Engineer: What surface does this nanobody cover on its target, a PIN domain nuclease from Thermoproteota?

Target: MSYIDTSIIVAALDPQDPRFKKARALLEEEGDKVISEVVLAELASIVARREGITSSIASRLGLSREEALIAILLYILKRFNLRYKSIENTTRLPLIGKVYRPIATAVELAPWAKLRTLDLLHVAYVKLMKNGGEPIRKLVTADSDFKKARRLLKEEVCIDLHIITC

Starting nanobody: QVQLQESGGGLVQPGGSLRLSCAASGRTEGIFNMSWFRQAPGKEREFVATAFWSFPATFYADSVQGRFTVSRDNAKNTVYLQMNSLKPEDTAVYYCAIILLPDLDEPEIYWGQGTQVTVSS

In silico complex, binder last:
């Protein structure tokens, strides 16, 4: 099973991306694929910012822009057979108290990962999903900045990092 | 290219029923939805109903809500429109449409040739 980073999905949906063919082939050939709440939020932002598509679908079908966006997101998930998984619990951090578990996990990882916030959250979700019983073997991304997390992923999460390039 | 084949139109009395079918063939990669539109003489084409292809959602124009039911058979690339309690105001040419979304570029839309529905005494 592979955790799919947003950058792969975006590359697979943009024929002008130099990684388009590799990203599309990976998503079509890879068997079990999982995404998180962060991927859903990132896709929503990216699709909403692409001029024309959401408003075109909304106007043609008499939908609100929100309904059209959600329909496009569901289409993307089905198109690439992406399984969405959420985390629904909290934990306690020393001195801070009750914190949403993915955020708490990101705080615990931050001193060692030194990643930007969204990338750190992806790693936190992968750790939680794997510890929760998902048979995740790798994180797949088109973002080379993830190289910084290769050792952490291998040593602390026990997964491989797969970066696609041009 | 995509080809759409509509069938099931005809003449019916008010209060009657008809069932329309539309089958898609050819290059159908990336079906987003299949929809029904209609155009009465002297009027603009208007949306009637849609079935999304990847999830079980349907939407209807207010004028047909509760009287019309859209359904799909993904294996046959076919959409249906069950029209009940027909009124003279439903008289129109009914068009099948398909939206393809193979990537995030402009959606591709294809139209059938239409089938006539006439509701009169």
């Amino acid at each position: 099973m592979s955790y799919i980073d947003t950058s792969i999905i975006v590359a697979a949906l943009d024929p002008q991306d130099p990684r388009f063919k590799k990203a599309r082939a990976l998503l079509e050939e890879e068997g079990d694929k999982v995404i998180s709440e962060v991927v859903l939020a990132e896709l929503a932002s990216i699709v909403a910012r692409r001029e024309g598509i959401t408003s075109s679908i909304a106007s043609r079908l008499g939908l609100s822009r929100e309904e059209a966006l959600i329909a496009i997101l569901l289409y993307i998930l089905k198109r690439f057979n992406l399984r969405y998984k959420s985390i629904e619990n909290t934990t306690r951090l020393p001195l801070i108290g009750k914190v949403y578990r993915p955020i708490a996990t990101a705080v615990e990882l931050a001193p060692w990962a030194k990643l930007r916030t969204l990338d750190l959250l992806h790693v936190a979700y992968v750790k939680l999903m794997k510890n929760g019983g998902e048979p995740i073997r790798k994180l797949v991304t088109a973002d080379s900045d993830f190289k910084k997390a290769r050792r952490l992923l291998k040593e602390e999460v026990c997964i491989d990092l797969h970066i696609i390039t041009c | 290219q995509v080809q759409l084949q509509e069938s099931g139109g005809g003449l019916v009395q008010p209060g009657g029923s008809l069932r329309l079918s539309c089958a898609a063939s050819g290059r159908t990669e990336g079906i987003f939805n299949m929809s029904w539109f209609r155009q009465a003489p002297g009027k603009e084409r208007e949306f009637v109903a849609t079935a999304f292809w990847s999830f079980p959602a349907t939407f209807y124009a207010d004028s047909v809500q509760g009287r019309f039911t859209v359904s799909r058979d993904n294996a046959k690339n076919t959409v249906y429109l069950q029209m009940n309690s027909l009124k003279p105001e439903d008289t129109a040419v009914y068009y099948c449409a398909i939206i393809l979304l193979p990537d995030l570029d402009e959606p591709e839309i294809y139209w059938g040739q239409g089938t006539q529905v006439t509701v009169s005494s």

Analyst: A mostly helical patch, with hydrophobic side chains bordered by charged ones. Numbering is sequential along each chain, not by an antibody scheme. The structures and the direction of each binding change are computed, and none is confirmed by measurement.

Engineer: Would you expect threonine in place of Phe32 to destabilise the complex?

Analyst: Yes, the complex is likely much less stable. In CDR1, Phe32 rests against the target's Ile57, Ala71, Ile72 and Tyr75. Threonine is probably too small and polar for that hydrophobic patch, and no reliable binding pose emerges.

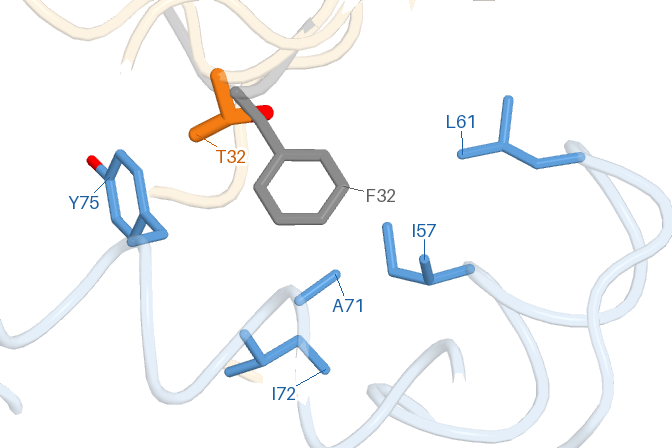
Threonine in place of Phe32, overlaid on the parent's pose near target Ile57, Ala71, Ile72 and Tyr75, with the old side chain gray, the new one orange and target residues blue. These views use one predicted model apiece and draw its polar contacts as dashes; a bond that most other predictions lack is treated as absent in the text.

Engineer: Should glycine in place of Leu104 be avoided?

Analyst: Yes, predicted binding drops sharply. This CDR3 leucine touches the target's Leu13, Arg50 and Ile53. Glycine removes the side chain and may loosen the loop, and the nanobody's placement becomes uncertain.

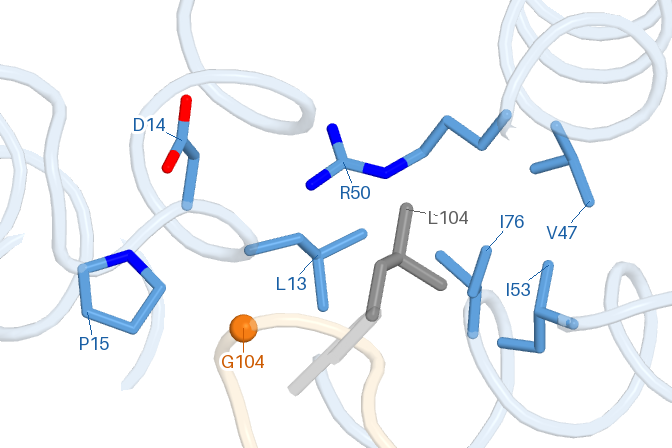
Glycine in place of Leu104, overlaid on the parent's pose near target Leu13, Arg50 and Ile53.

Engineer: Comment on whether tyrosine in place of Phe52, with valine in place of Ile99, favours binding.

Analyst: The pair strongly disfavours it in the prediction. Phe52 in CDR2 meets the target's Leu61 and Ala71, and Ile99 in CDR3 meets its Ile57. The design has no dependable pose. A buried hydroxyl or a shortened side chain could each be responsible.

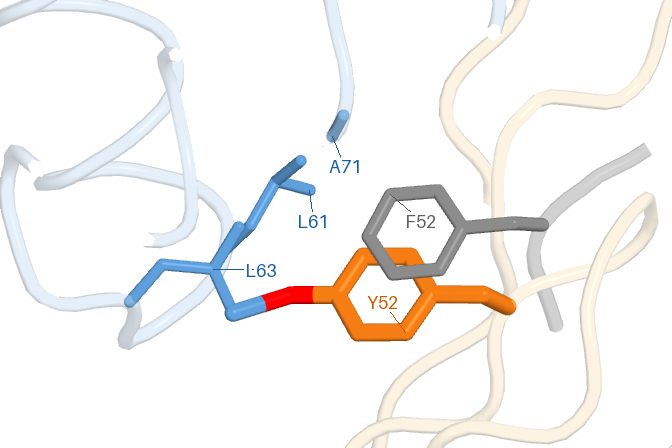
Tyrosine in place of Phe52, with target Leu61, Leu63 and Ala71.

Engineer: Assess whether isoleucine in place of Phe52, with valine in place of Pro107, gains or loses affinity.

Analyst: It is likely to lose a great deal. Ile52 gives up the target's Leu61 and only grazes Ala71. In CDR3, Val107 keeps proline's contact with target Ile57 and adds Ile53. The missing ring is a plausible cause, though the replacements aren't separated.

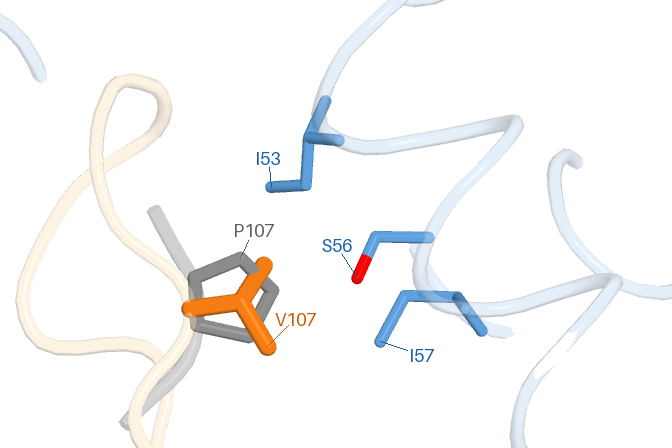
Valine in place of Pro107, with target Ile53, Ser56 and Ile57.

Engineer: Would the nanobody bind better or worse with threonine in place of Leu101?

Analyst: Much worse, by prediction. Leu101 in CDR3 lies against the target's Ile53 and Tyr75, and its backbone hydrogen-bonds to that tyrosine. Threonine yields no convincing pose, suggesting a need for leucine's nonpolar reach.

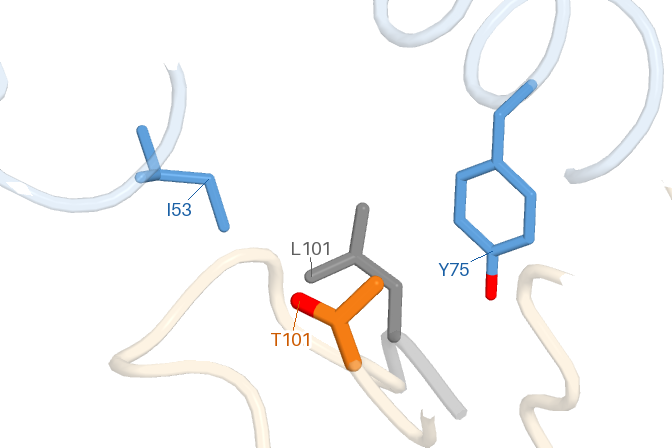
Threonine in place of Leu101, with target Ile53 and Tyr75.

Engineer: With proline in place of Phe52 and leucine in place of Ile99, does it bind less well than the parent sequence?

Analyst: Yes, far less well, as modelled. With the pose unsettled, the old contacts with target Leu61, Ala71 and Ile57 can't be followed. Proline removes the aromatic ring and may distort CDR2, but leucine could contribute too.

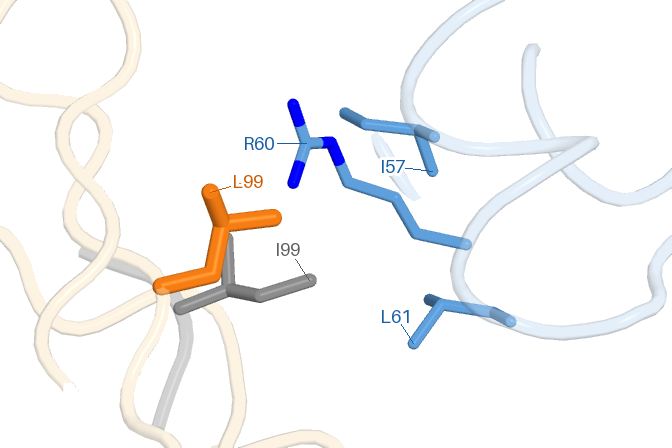
Leucine in place of Ile99, with target Ile57, Arg60 and Leu61.

Engineer: Would you expect glutamate in place of Pro107 to destabilise the complex?

Analyst: No, the complex is likely stabilised. Glutamate keeps the contact with target Ile57, and adds a hydrogen bond to Ser56 and a salt bridge to Arg60. These apparently outweigh binder Leu104 losing touch with target Ile53. This becomes the parent sequence.

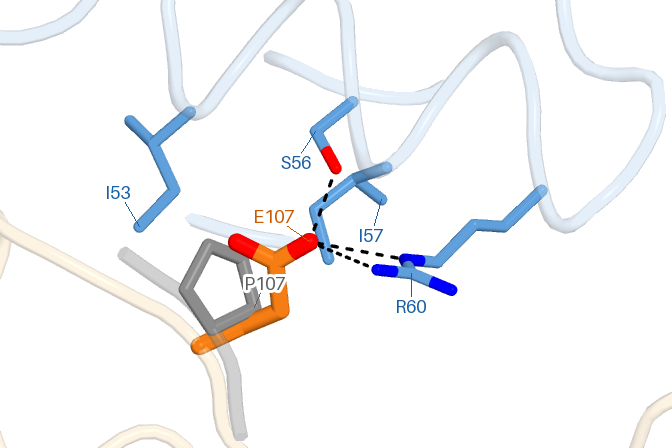
Glutamate in place of Pro107, with target Ser56, Ile57 and Arg60.

Engineer: Should leucine in place of Ser54 be avoided?

Analyst: No, it boosts predicted binding. In CDR2, serine touches just the target's Lys78, while leucine also reaches Tyr75 and Arg79, probably exploiting the ring and the nonpolar stems of the basic residues. The binder's Phe55 gains contact with target Tyr75 too. Leu54 is carried forward.

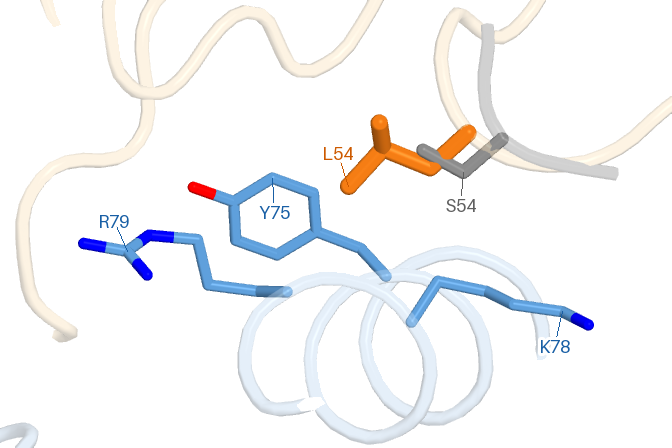
Leucine in place of Ser54, with target Tyr75, Lys78 and Arg79.

Engineer: Comment on whether arginine in place of Glu106 favours or disfavours binding.

Analyst: It is predicted to do neither. Neither side chain at this CDR3 position holds a lasting contact with the target, which may be why reversing the charge matters little. Glu106 stays.

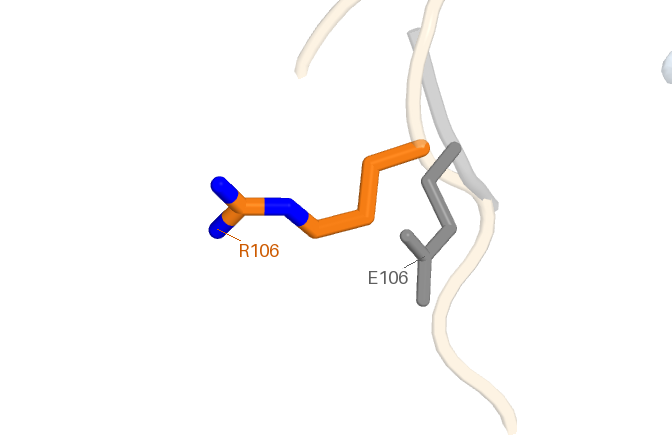
Arginine in place of Glu106, with no target residue close enough to draw.

Engineer: Assess the affinity with arginine in place of Asn33 and serine in place of Asp103.

Analyst: It is likely to fall. In CDR1, Arg33 meets target Leu61 more fully than asparagine does, but brings positive charge near Arg60. In CDR3, Ser103 keeps target Pro15 and loses Leu13. The binder's Glu107 also loses its hydrogen bond to target Ser56. Repulsion or lost contacts could explain the decline.

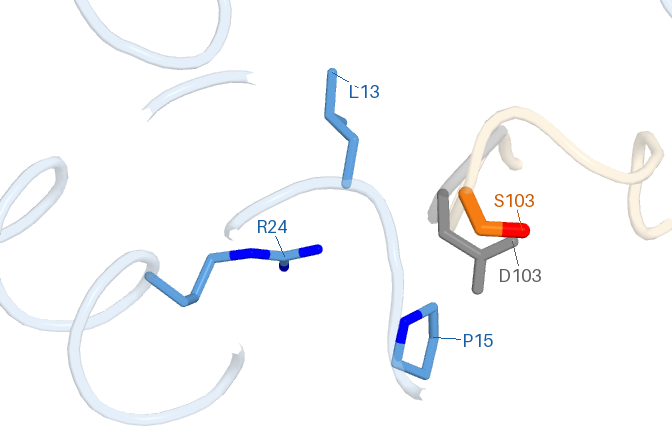
Serine in place of Asp103, with target Leu13, Pro15 and Arg24.

Engineer: Would it bind better or worse with leucine in place of Phe32?

Analyst: Neither, predicted binding is similar. Leucine holds the target's Ile57 and Tyr75 but loses Ala71 and Ile72, the latter now touched by binder Leu101. Given the threonine result, hydrophobic bulk seems to matter more than aromaticity. The parent sequence keeps Phe32.

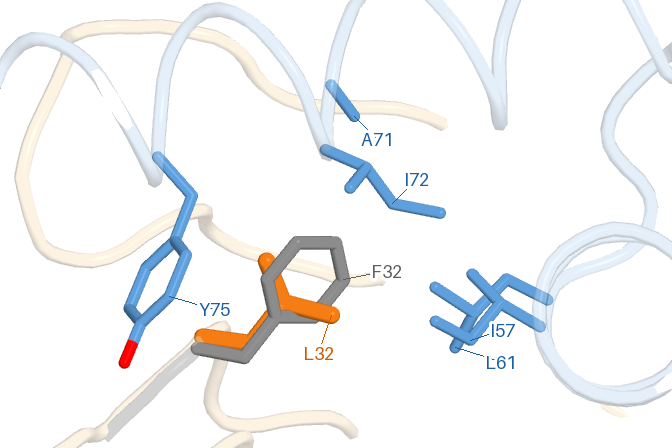
Leucine in place of Phe32, with target Ile57, Ala71, Ile72 and Tyr75.

Engineer: With aspartate in place of Gly30 and asparagine in place of Asp105, does it bind less well than the parent sequence?

Analyst: No, it is predicted to bind better. Asp30 in CDR1 keeps glycine's backbone hydrogen bond to target Tyr75 and adds salt bridges to Arg24 and Arg79. Asn105 in CDR3 trades a salt bridge with target Arg50 for a hydrogen bond, and removes a negative charge near the target's Asp14. Either may help, and both join the parent sequence.

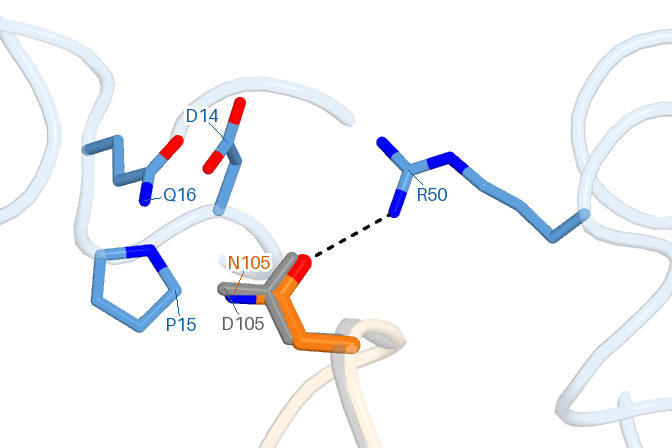
Asparagine in place of Asp105, with target Asp14, Pro15 and Arg50.

Engineer: Would you expect leucine in place of Phe52, with histidine in place of Leu54, to destabilise the complex?

Analyst: Yes, it is likely destabilised. Leu52 retains target Ala71 but loses Leu61, while His54 retains Tyr75 and Lys78 but loses Arg79. The binder's Phe55 also lets go of target Ala71 and Tyr75. CDR2 seems to fit less snugly, though neither replacement can be singled out.

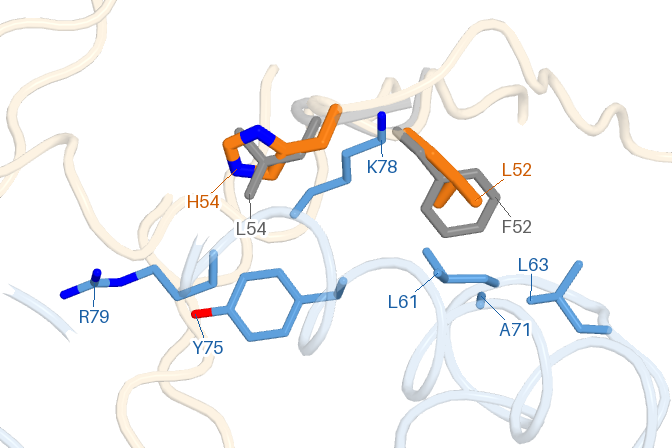
Leucine in place of Phe52 and histidine in place of Leu54, with target Leu61, Ala71, Tyr75, Lys78 and Arg79.

Engineer: Should arginine in place of Phe55, with glutamine in place of Leu101, be avoided?

Analyst: Yes, predicted binding falls steeply. Phe55 covers the target's Ala71, Leu74 and Tyr75, and Leu101 its Ile53, Ile72 and Tyr75. No trustworthy pose remains, plausibly because polar groups now face hydrophobic surface.

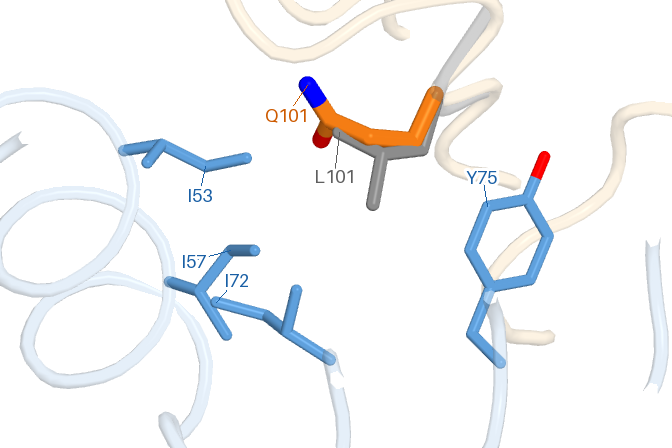
Glutamine in place of Leu101, with target Ile53, Ile57, Ile72 and Tyr75.

Engineer: Comment on whether leucine in place of Phe32 favours binding now that the parent sequence carries Asp30 and Asn105.

Analyst: Predicted binding is again about level. Leucine keeps target Ile57 and Tyr75 and gives up Ala71 and Ile72, while binder Phe52 picks up target Leu63. Phe32 remains.

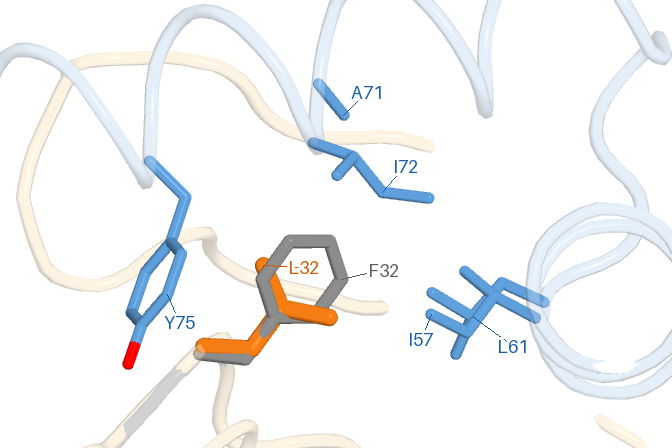
Leucine in place of Phe32, with target Ile57, Ala71, Ile72 and Tyr75.

Engineer: Assess whether threonine in place of Asn105 gains or loses affinity.

Analyst: Likely neither; affinity probably holds. The hydrogen bond to target Arg50 gives way to contact with Pro15, apparently an even trade. Asn105 stays.

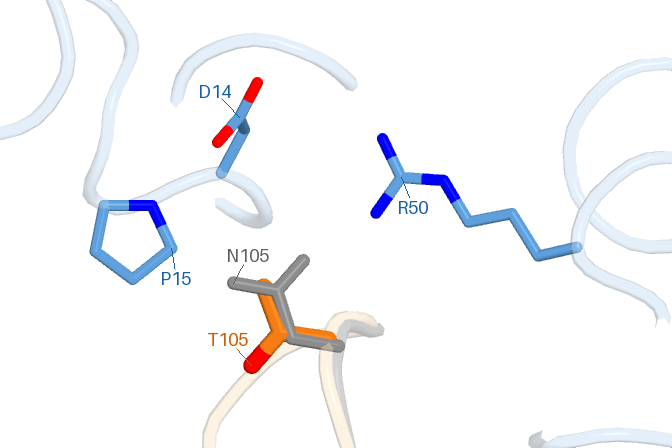
Threonine in place of Asn105, with target Asp14, Pro15 and Arg50.

Engineer: Which design comes out best overall?

Analyst: The one carrying Asp30, Leu54, Asn105 and Glu107. It is predicted to bind far better than the starting nanobody, with a confidently modelled interface.

Final nanobody: QVQLQESGGGLVQPGGSLRLSCAASGRTEDIFNMSWFRQAPGKEREFVATAFWLFPATFYADSVQGRFTVSRDNAKNTVYLQMNSLKPEDTAVYYCAIILLPDLNEEEIYWGQGTQVTVSS

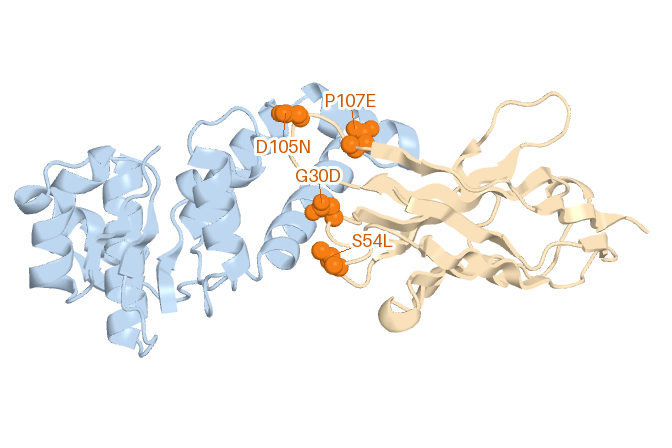
The whole final complex, with the target pale blue, the binder pale orange and side chains that differ from the start as orange spheres.

Engineer: What does this target want from a binder?

Analyst: The predictions favour sizeable hydrophobic side chains at the centre: phenylalanine or leucine at binder position 32, and leucine at 101 and 104. Phe52 and Phe55 look worth keeping, although they are only ever replaced alongside other residues.

At the edge, they favour Leu54 against the target's Tyr75, Lys78 and Arg79, and acidic residues facing its arginines: Glu107 for Arg60, and Asp30 for Arg24 and Arg79. Asp30's support comes jointly with Asn105, where threonine serves about as well. Position 106 tolerates either charge.

They argue against small or polar replacements in the hydrophobic centre and, more tentatively, against positive charge near the target's Arg60.